User: The target is a WYL domain-containing protein.

Target sequence: MRIAGKAEADFQDYFRQNAVRLRAVFEKEAKYRLVEEYGVGCYTEDKQGRLIFEWDFVNYDNMKQWVLSFGSQAMVMEPKCLADDLVSELKKNLNRYTGT

Starting minibinder: QILELMREAFAALQELPEEEEAEIFREFIKKAAKYSNEAFMFLGSAYEAFLRGPEGLDPFFPVYGGRMRFVNDPLEELLEELLERAEERLRRNQ

Here is the predicted structure of the unmutated complex.
Amino acid sequence: MRIAGKAEADFQDYFRQNAVRLRAVFEKEAKYRLVEEYGVGCYTEDKQGRLIFEWDFVNYDNMKQWVLSFGSQAMVMEPKCLADDLVSELKKNLNRYTGT
Amino acid sequence: QILELMREAFAALQELPEEEEAEIFREFIKKAAKYSNEAFMFLGSAYEAFLRGPEGLDPFFPVYGGRMRFVNDPLEELLEELLERAEERLRRNQ
Repeated sequence: MRIAGKAEADFQDYFRQNAVRLRAVFEKEAKYRLVEEYGVGCYTEDKQGRLIFEWDFVNYDNMKQWVLSFGSQAMVMEPKCLADDLVSELKKNLNRYTGT
Repeated sequence: QILELMREAFAALQELPEEEEAEIFREFIKKAAKYSNEAFMFLGSAYEAFLRGPEGLDPFFPVYGGRMRFVNDPLEELLEELLERAEERLRRNQ
């Protein structure tokens, strides 16, 4: 067993202090992209065949843009602040196209 | 190519005294985190894998390669900078 050094501890501390667990539901059509990007077994399935994805992110904007890139195929369950951000962003986008 | 750069950078970093190693590594994991989650996780996890000894990085790359194809350019630049910083510090310590 390797004894952890200061650099390893700093990496782990940064992760602990900054990581946010994303929990999101993806439509089954997103399966191949999830597997391509995160590997086989990166999700579990619900009873409807939707894909439950949980992953830790240390960069909030990166996480938000990644989820947005799936369009309507992704729904964020947690964290709530991200779900609220996405609703706000999507309302602004809708208004740009509808003129409201 | 990125694997060999990574081995060189990590080897140079490990030749430094622990306090200097940690100082430089901490700077670079923060830089990686600002680029993306993938860059942060890759840099940190790859260094942990390297520290486990022989063949540490060999089984690591197939698992992370698929996830990291979207960050190769920023990661390569980051590793070149890390190597340069570590080598400069080693020369100064002579």

Every structure and every verdict on binding here comes from prediction, not measurement.

What does S36G+E48I do? Binder S36 grazes target N59 and N62, while binder E48 lies against target E8 and F11 and hydrogen-bonds to Q12.

Expert: This variant ranks better and becomes the running best. I48 gives up the hydrogen bond and meets target A7, E8 and F11, while G36 stays marginal. Removing a negative charge beside target E8 may help, though neither edit is tested alone.

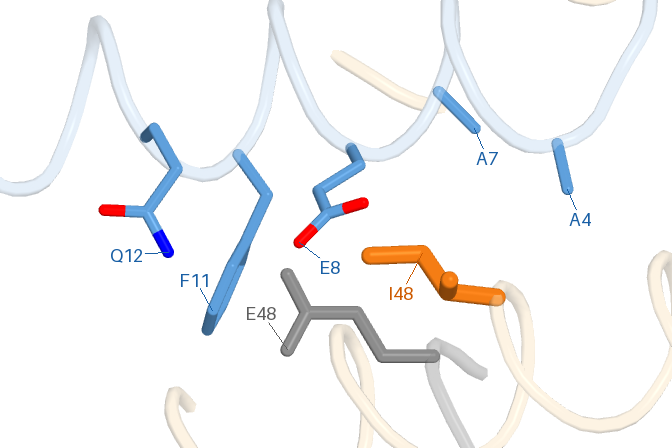
E48I with target A7, E8, F11 and Q12, showing the old side chain in gray, the new in orange and the target's residues in blue. In every panel, a dashed line is a polar contact in that particular model; a bond that most other predictions lack is treated as absent in the text.

User: What about R26E+I29V+L51F+R69K? Binder R26 and R69 form salt bridges with target D10 and E36, respectively. I29 touches target F11 and Y14, and L51 touches target A4.

Expert: It scores far below the running best. No reliable complex emerges, so the cause is uncertain, but E26 would plausibly repel target D10.

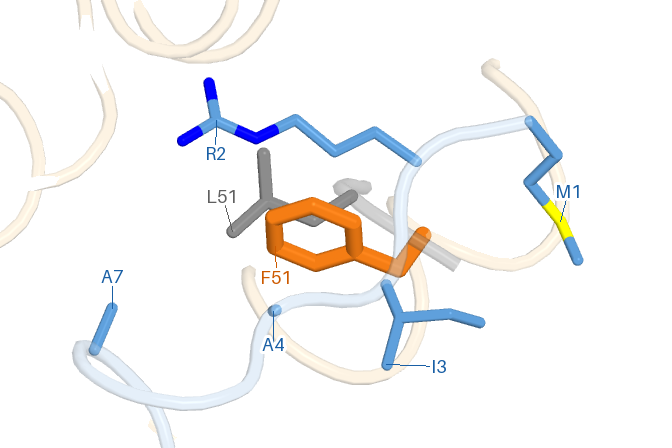
L51F near target R2, A4 and A7.

User: And N37R+G66V+R67V+R69Y? Binder N37 hydrogen-bonds to the target backbone at D56 and V58. The three loop residues sit by target E36, E37 and Y38.

Expert: These edits are expected to reduce affinity. R37 reaches target F15 and W55 and keeps the bond to D56, but not to V58, and the edited loop positions lose contact. Arginine may be too long to bridge both backbone sites.

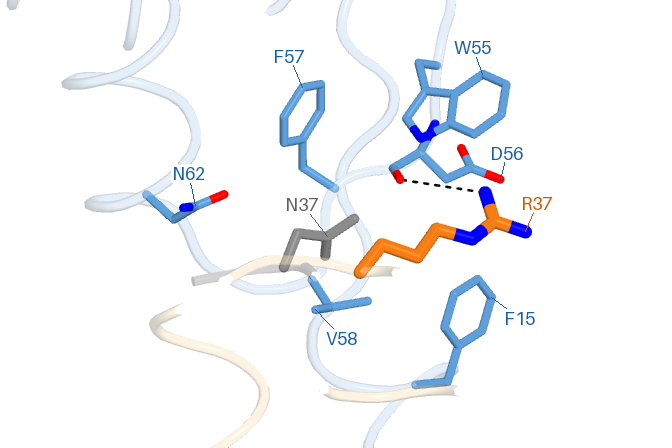
N37R among target F15, W55, D56 and V58.

User: How does E21D+A33I+G44Y+F70K fare? Binder E21 pairs with target R2, A33 contacts target Y14 and N59, G44 skims target F11, and F70 rests on target E36 and E37.

Expert: It ranks far worse, and the binder cannot be placed with confidence. Bulky replacements for the small A33 and G44 could crowd the target helix.

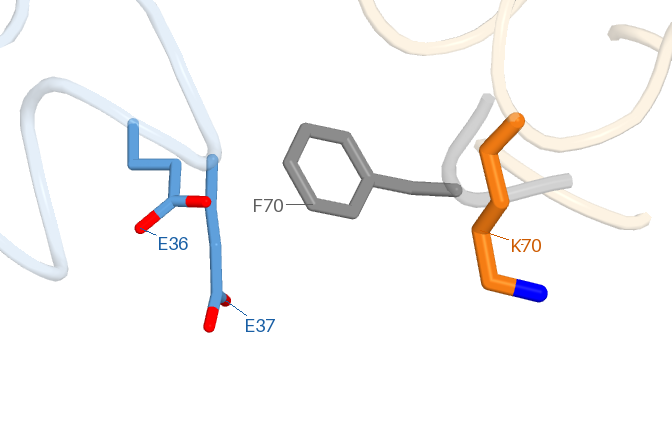
F70K by target E36 and E37, overlaid on the earlier design's pose.

User: What happens with A22S+I29L+M41F+F70R? Binder A22 touches target R2, I29 target F11 and Y14, M41 target F11 and F15, and F70 target E36 and E37.

Expert: The set is predicted to be helpful, and all four edits carry forward. S22 meets target K6 and hydrogen-bonds to D10. L29 touches target F11, F41 lies against target F11 and F15, and R70 has no lasting contact. The new bond and aromatic packing are both plausible contributors.

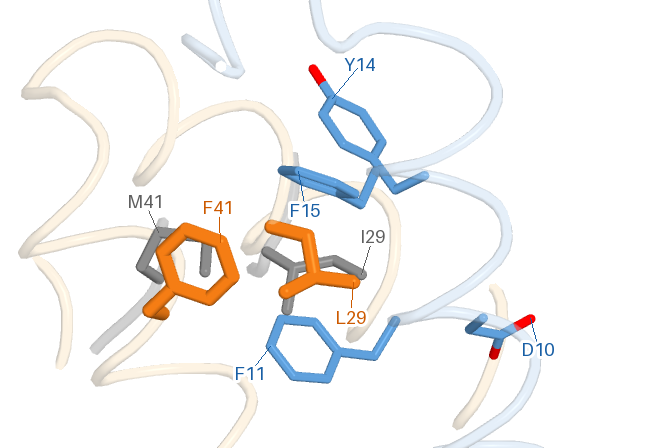
I29L+M41F with target D10, F11, Y14 and F15.

User: And F25S+A33Y? In the binder's second helix, F25 covers target A7 and D10, and A33 sits against target Y14 and V58.

Expert: This pair is expected to reduce affinity sharply. There is no trustworthy pose, but serine probably removes useful nonpolar surface, and tyrosine may not fit where alanine does.

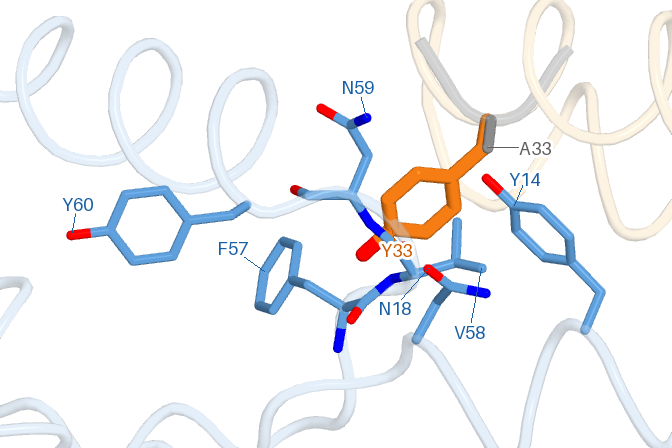
A33Y near target Y14, V58 and N59, overlaid on the earlier design's pose.

User: What of E18A+N37R? Binder E18 leans on target K6, and N37 bonds to the backbone of target D56 and V58.

Expert: It ranks far worse. A18 loses contact, while R37 touches target W55 and D56 and again lacks the V58 bond. Both variants containing N37R fall behind, which suggests that the double backbone bond matters.

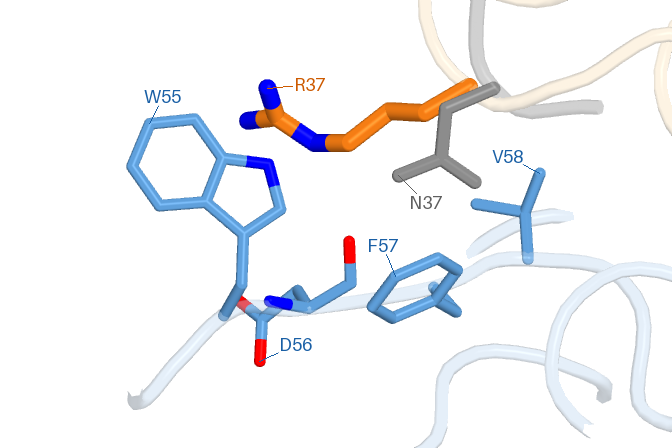
N37R beside target W55, D56, F57 and V58.

User: How about E18N+Y35S+F40R+F41T? Binder E18 touches target K6, and Y35's backbone bonds to target N62. F40 nestles among target F11, Y14, F15 and V58, with binder F41 sharing F11 and F15.

Expert: The variant scores far below the running best, with no dependable binding arrangement. Putting a charge and a small polar group against that hydrophobic patch is probably costly.

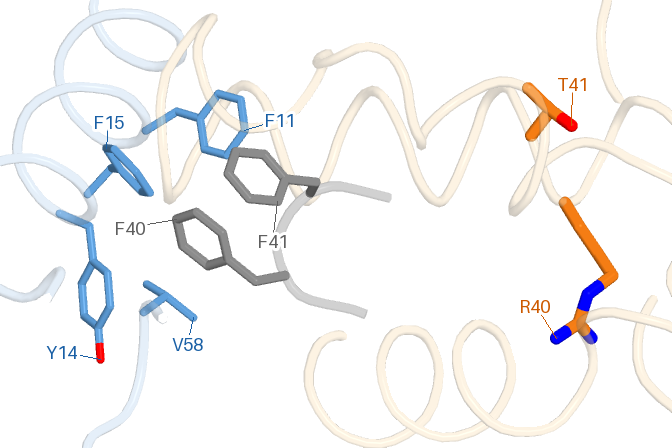
F40R+F41T with target F11, Y14, F15 and V58, overlaid on the earlier design's pose.

User: And E18L+K34E+F41L+Y47P? Binder E18 contacts target K6, K34 brushes target N59 and N62, F41 meets target F11 and F15, and Y47 touches target A7.

Expert: Together they are predicted to be very harmful, and the pose is unresolved. Proline is a likely culprit, since it lacks the backbone hydrogen needed for regular bonding within the binder's third helix.

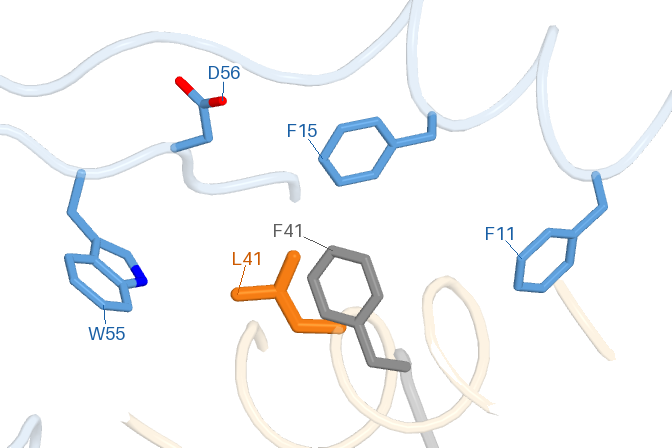
F41L near target F11, F15, W55 and D56.

User: What does E21R+Y35N+F40L+F41H give? Binder E21 has no stable partner, Y35's backbone bonds to target N62, and both phenylalanines press on the target's aromatic patch.

Expert: It ranks far worse and yields no convincing complex. Leucine is hydrophobic but smaller, and histidine is more polar, so they may cover the patch poorly.

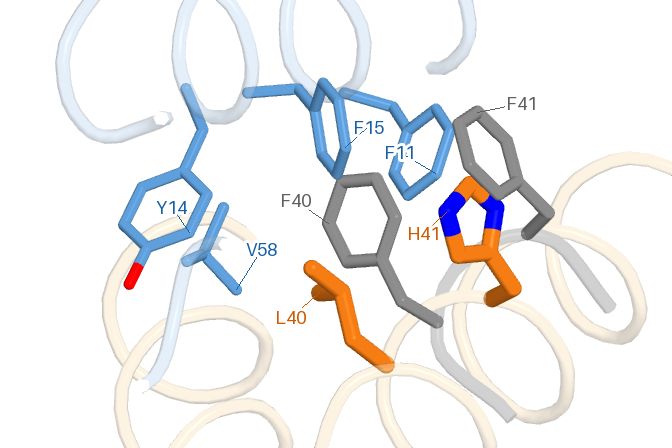
F40L+F41H facing target F11, Y14, F15 and V58.

User: And F41M+Y47R? Binder F41 contacts target F11 and F15, and Y47 rests on target A7.

Expert: Affinity is expected to drop steeply. M41 keeps target F11 but loses F15, and R47 only grazes target A7. Both edits thin the packing, so either could be responsible.

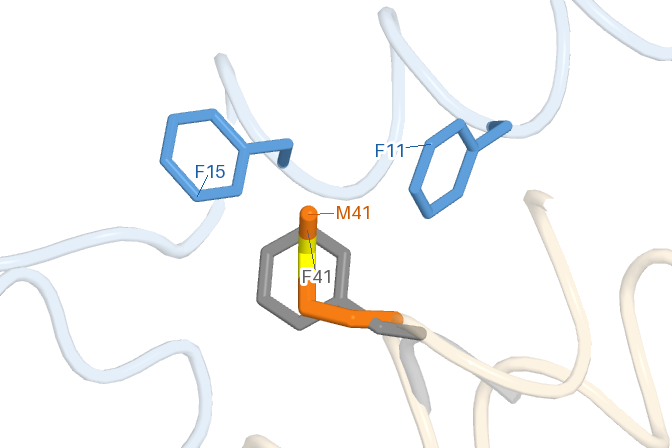
F41M beside target F11 and F15.

User: What about A33S+K34E? Binder A33 touches target Y14 and V58, while K34 scarcely reaches target N59 and N62.

Expert: The pair is predicted to be harmless, ranking about level, and the running best stays unchanged. S33 keeps target V58 and trades Y14 for a hydrogen bond to N59, perhaps an even exchange. E34 remains peripheral.

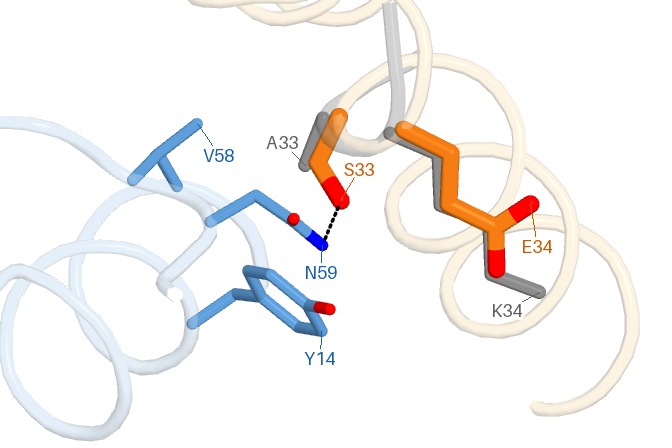
A33S+K34E with target Y14, V58 and N59.

User: How does K30L+Y35F+G36D+I48F do? Binder K30 lies on target Y14, Y35's backbone bonds to target N62, G36 skims target V58 and N62, and I48 touches target E8 and F11.

Expert: It scores far below the running best. L30 keeps target Y14 and F48 adds target A7, but F35 loses the backbone bond. Binder F25 and R26 also lose target D10, salt bridge included, so the edits may shift how the helices sit.

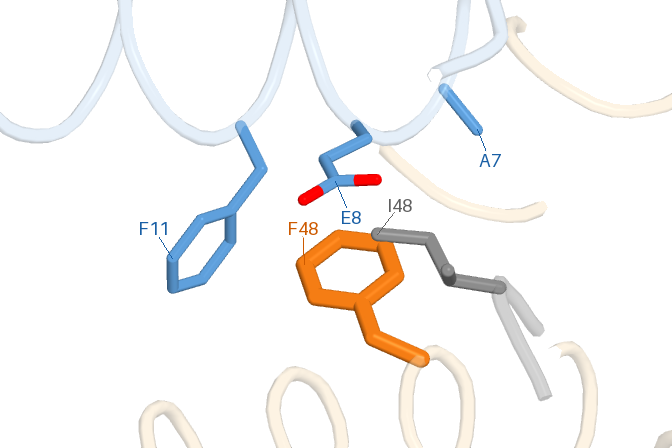
I48F against target A7, E8 and F11.

User: And R26D+L29M+F40Q+S45A? Binder R26 pairs with target D10, L29 touches target F11, F40 occupies the aromatic patch, and S45 brushes target F11.

Expert: This ranks far worse, with no credible placement of the binder. Aspartate probably repels target D10, and polar glutamine seems a poor substitute for the F40 ring.

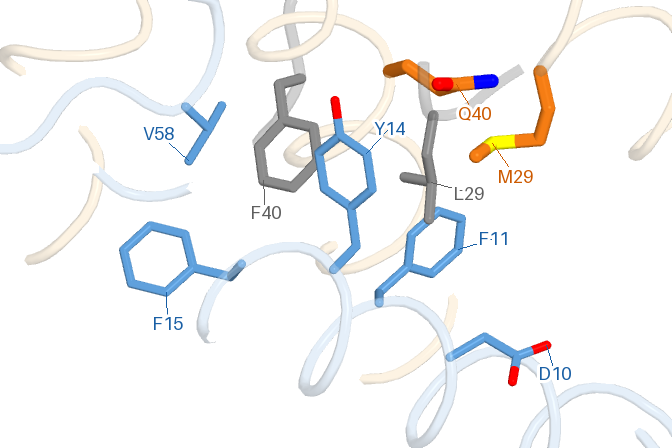
F40Q+L29M near target F11, Y14, F15 and V58.

User: What comes of E8R+E18L+A33S+R85E? The binder's E8 and R85 make no persistent target contact, E18 touches target K6, and A33 meets target Y14 and V58.

Expert: The combination is expected to enhance affinity and becomes the running best. L18 lies along target K6, and S33 touches target V58 and bonds to N59. Binder K34 gains a backbone bond to target N62, while R8 and E85 stay off the interface. The contacts do not clearly explain the gain, especially as A33S+K34E makes no difference.

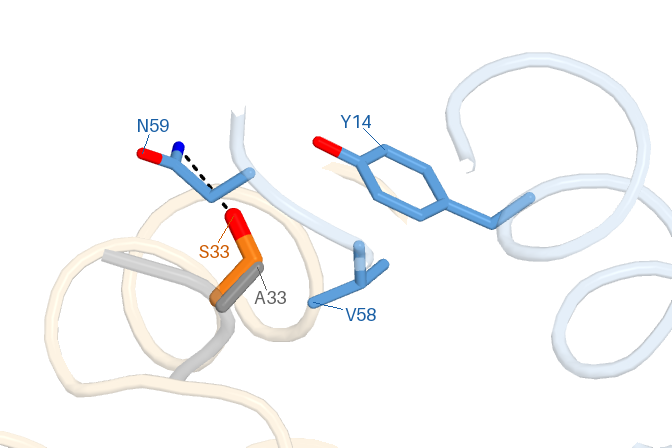
A33S beside target Y14, V58 and N59.

User: How about K30E+N37T+F41I+R69A? Binder K30 rests on target Y14, N37 bonds to target D56 and V58, F41 meets target F11 and F15, and R69 now has no regular partner.

Expert: It ranks worse. T37 preserves both backbone bonds and E30 hydrogen-bonds to target Y14, but I41 hardly reaches target F11 and loses F15. Lost aromatic packing is the likeliest explanation.

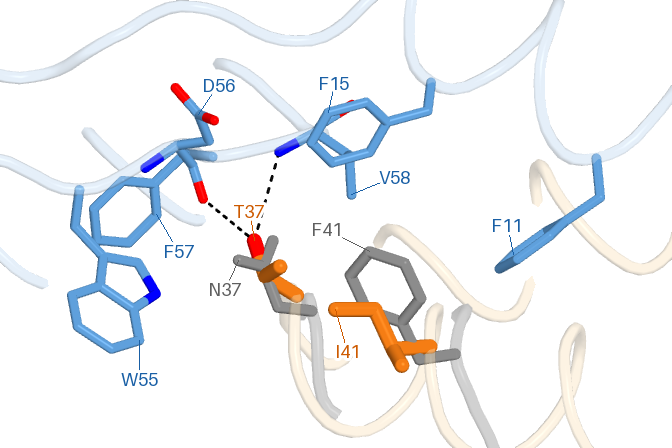
N37T+F41I with target F11, F15, D56 and V58.

User: And R26Q+K34F+F40D+F41W? Binder R26 forms a salt bridge with target D10, K34's backbone bonds to target N62, and F40 and F41 cover the aromatic patch.

Expert: These edits are predicted to be strongly harmful, leaving no reliable pose. Glutamine cannot form the salt bridge, and burying aspartate among the target's rings is probably unfavorable.

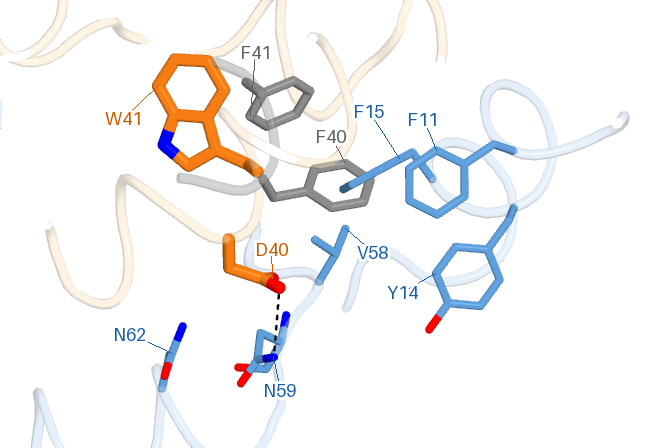
F40D+F41W near target F11, Y14, F15 and V58.

User: Which design is best overall, and what does this target want?

Expert: The best carries E8R+E18L+A22S+I29L+A33S+S36G+M41F+E48I+F70R+R85E. It ranks far better than the start, with a confidently predicted interface.

Final sequence: QILELMRRAFAALQELPLEEESEIFREFLKKASKYGNEAFFFLGSAYIAFLRGPEGLDPFFPVYGGRMRRVNDPLEELLEELLEEAEERLRRNQ

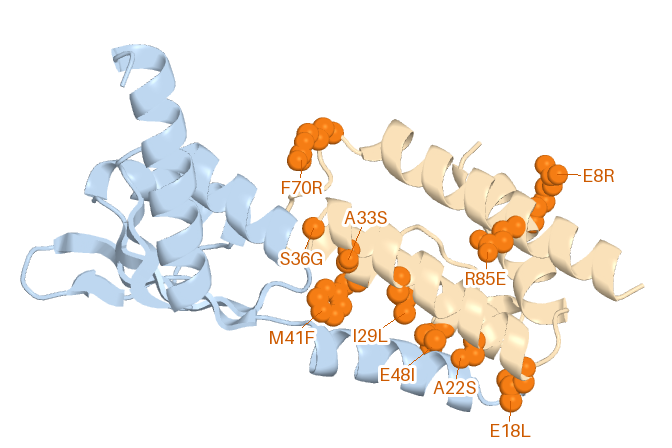
The final complex, with the target pale blue, the binder pale orange and side chains changed from the start as orange spheres.

The predictions favor hydrophobic cover for target F11, Y14, F15 and V58, supplied by phenylalanines at binder positions 40 and 41, with F25 and L29 alongside. Binder Y47, I48 and L51 extend that cover toward target A7 and A4.

Around this core, they favor binder S22 and R26 engaging target D10, a short polar residue at 37 bonding to the backbone of target D56 and V58, and alanine or serine at 33. The binder's loop contacts with target E36 and E37 appear dispensable.

Variants fare poorly when they replace binder F40 or F41, or introduce an acid at 26, bulk at 33, arginine at 37 or proline in the third helix. Because every variant combines edits, these preferences for single positions remain inferences.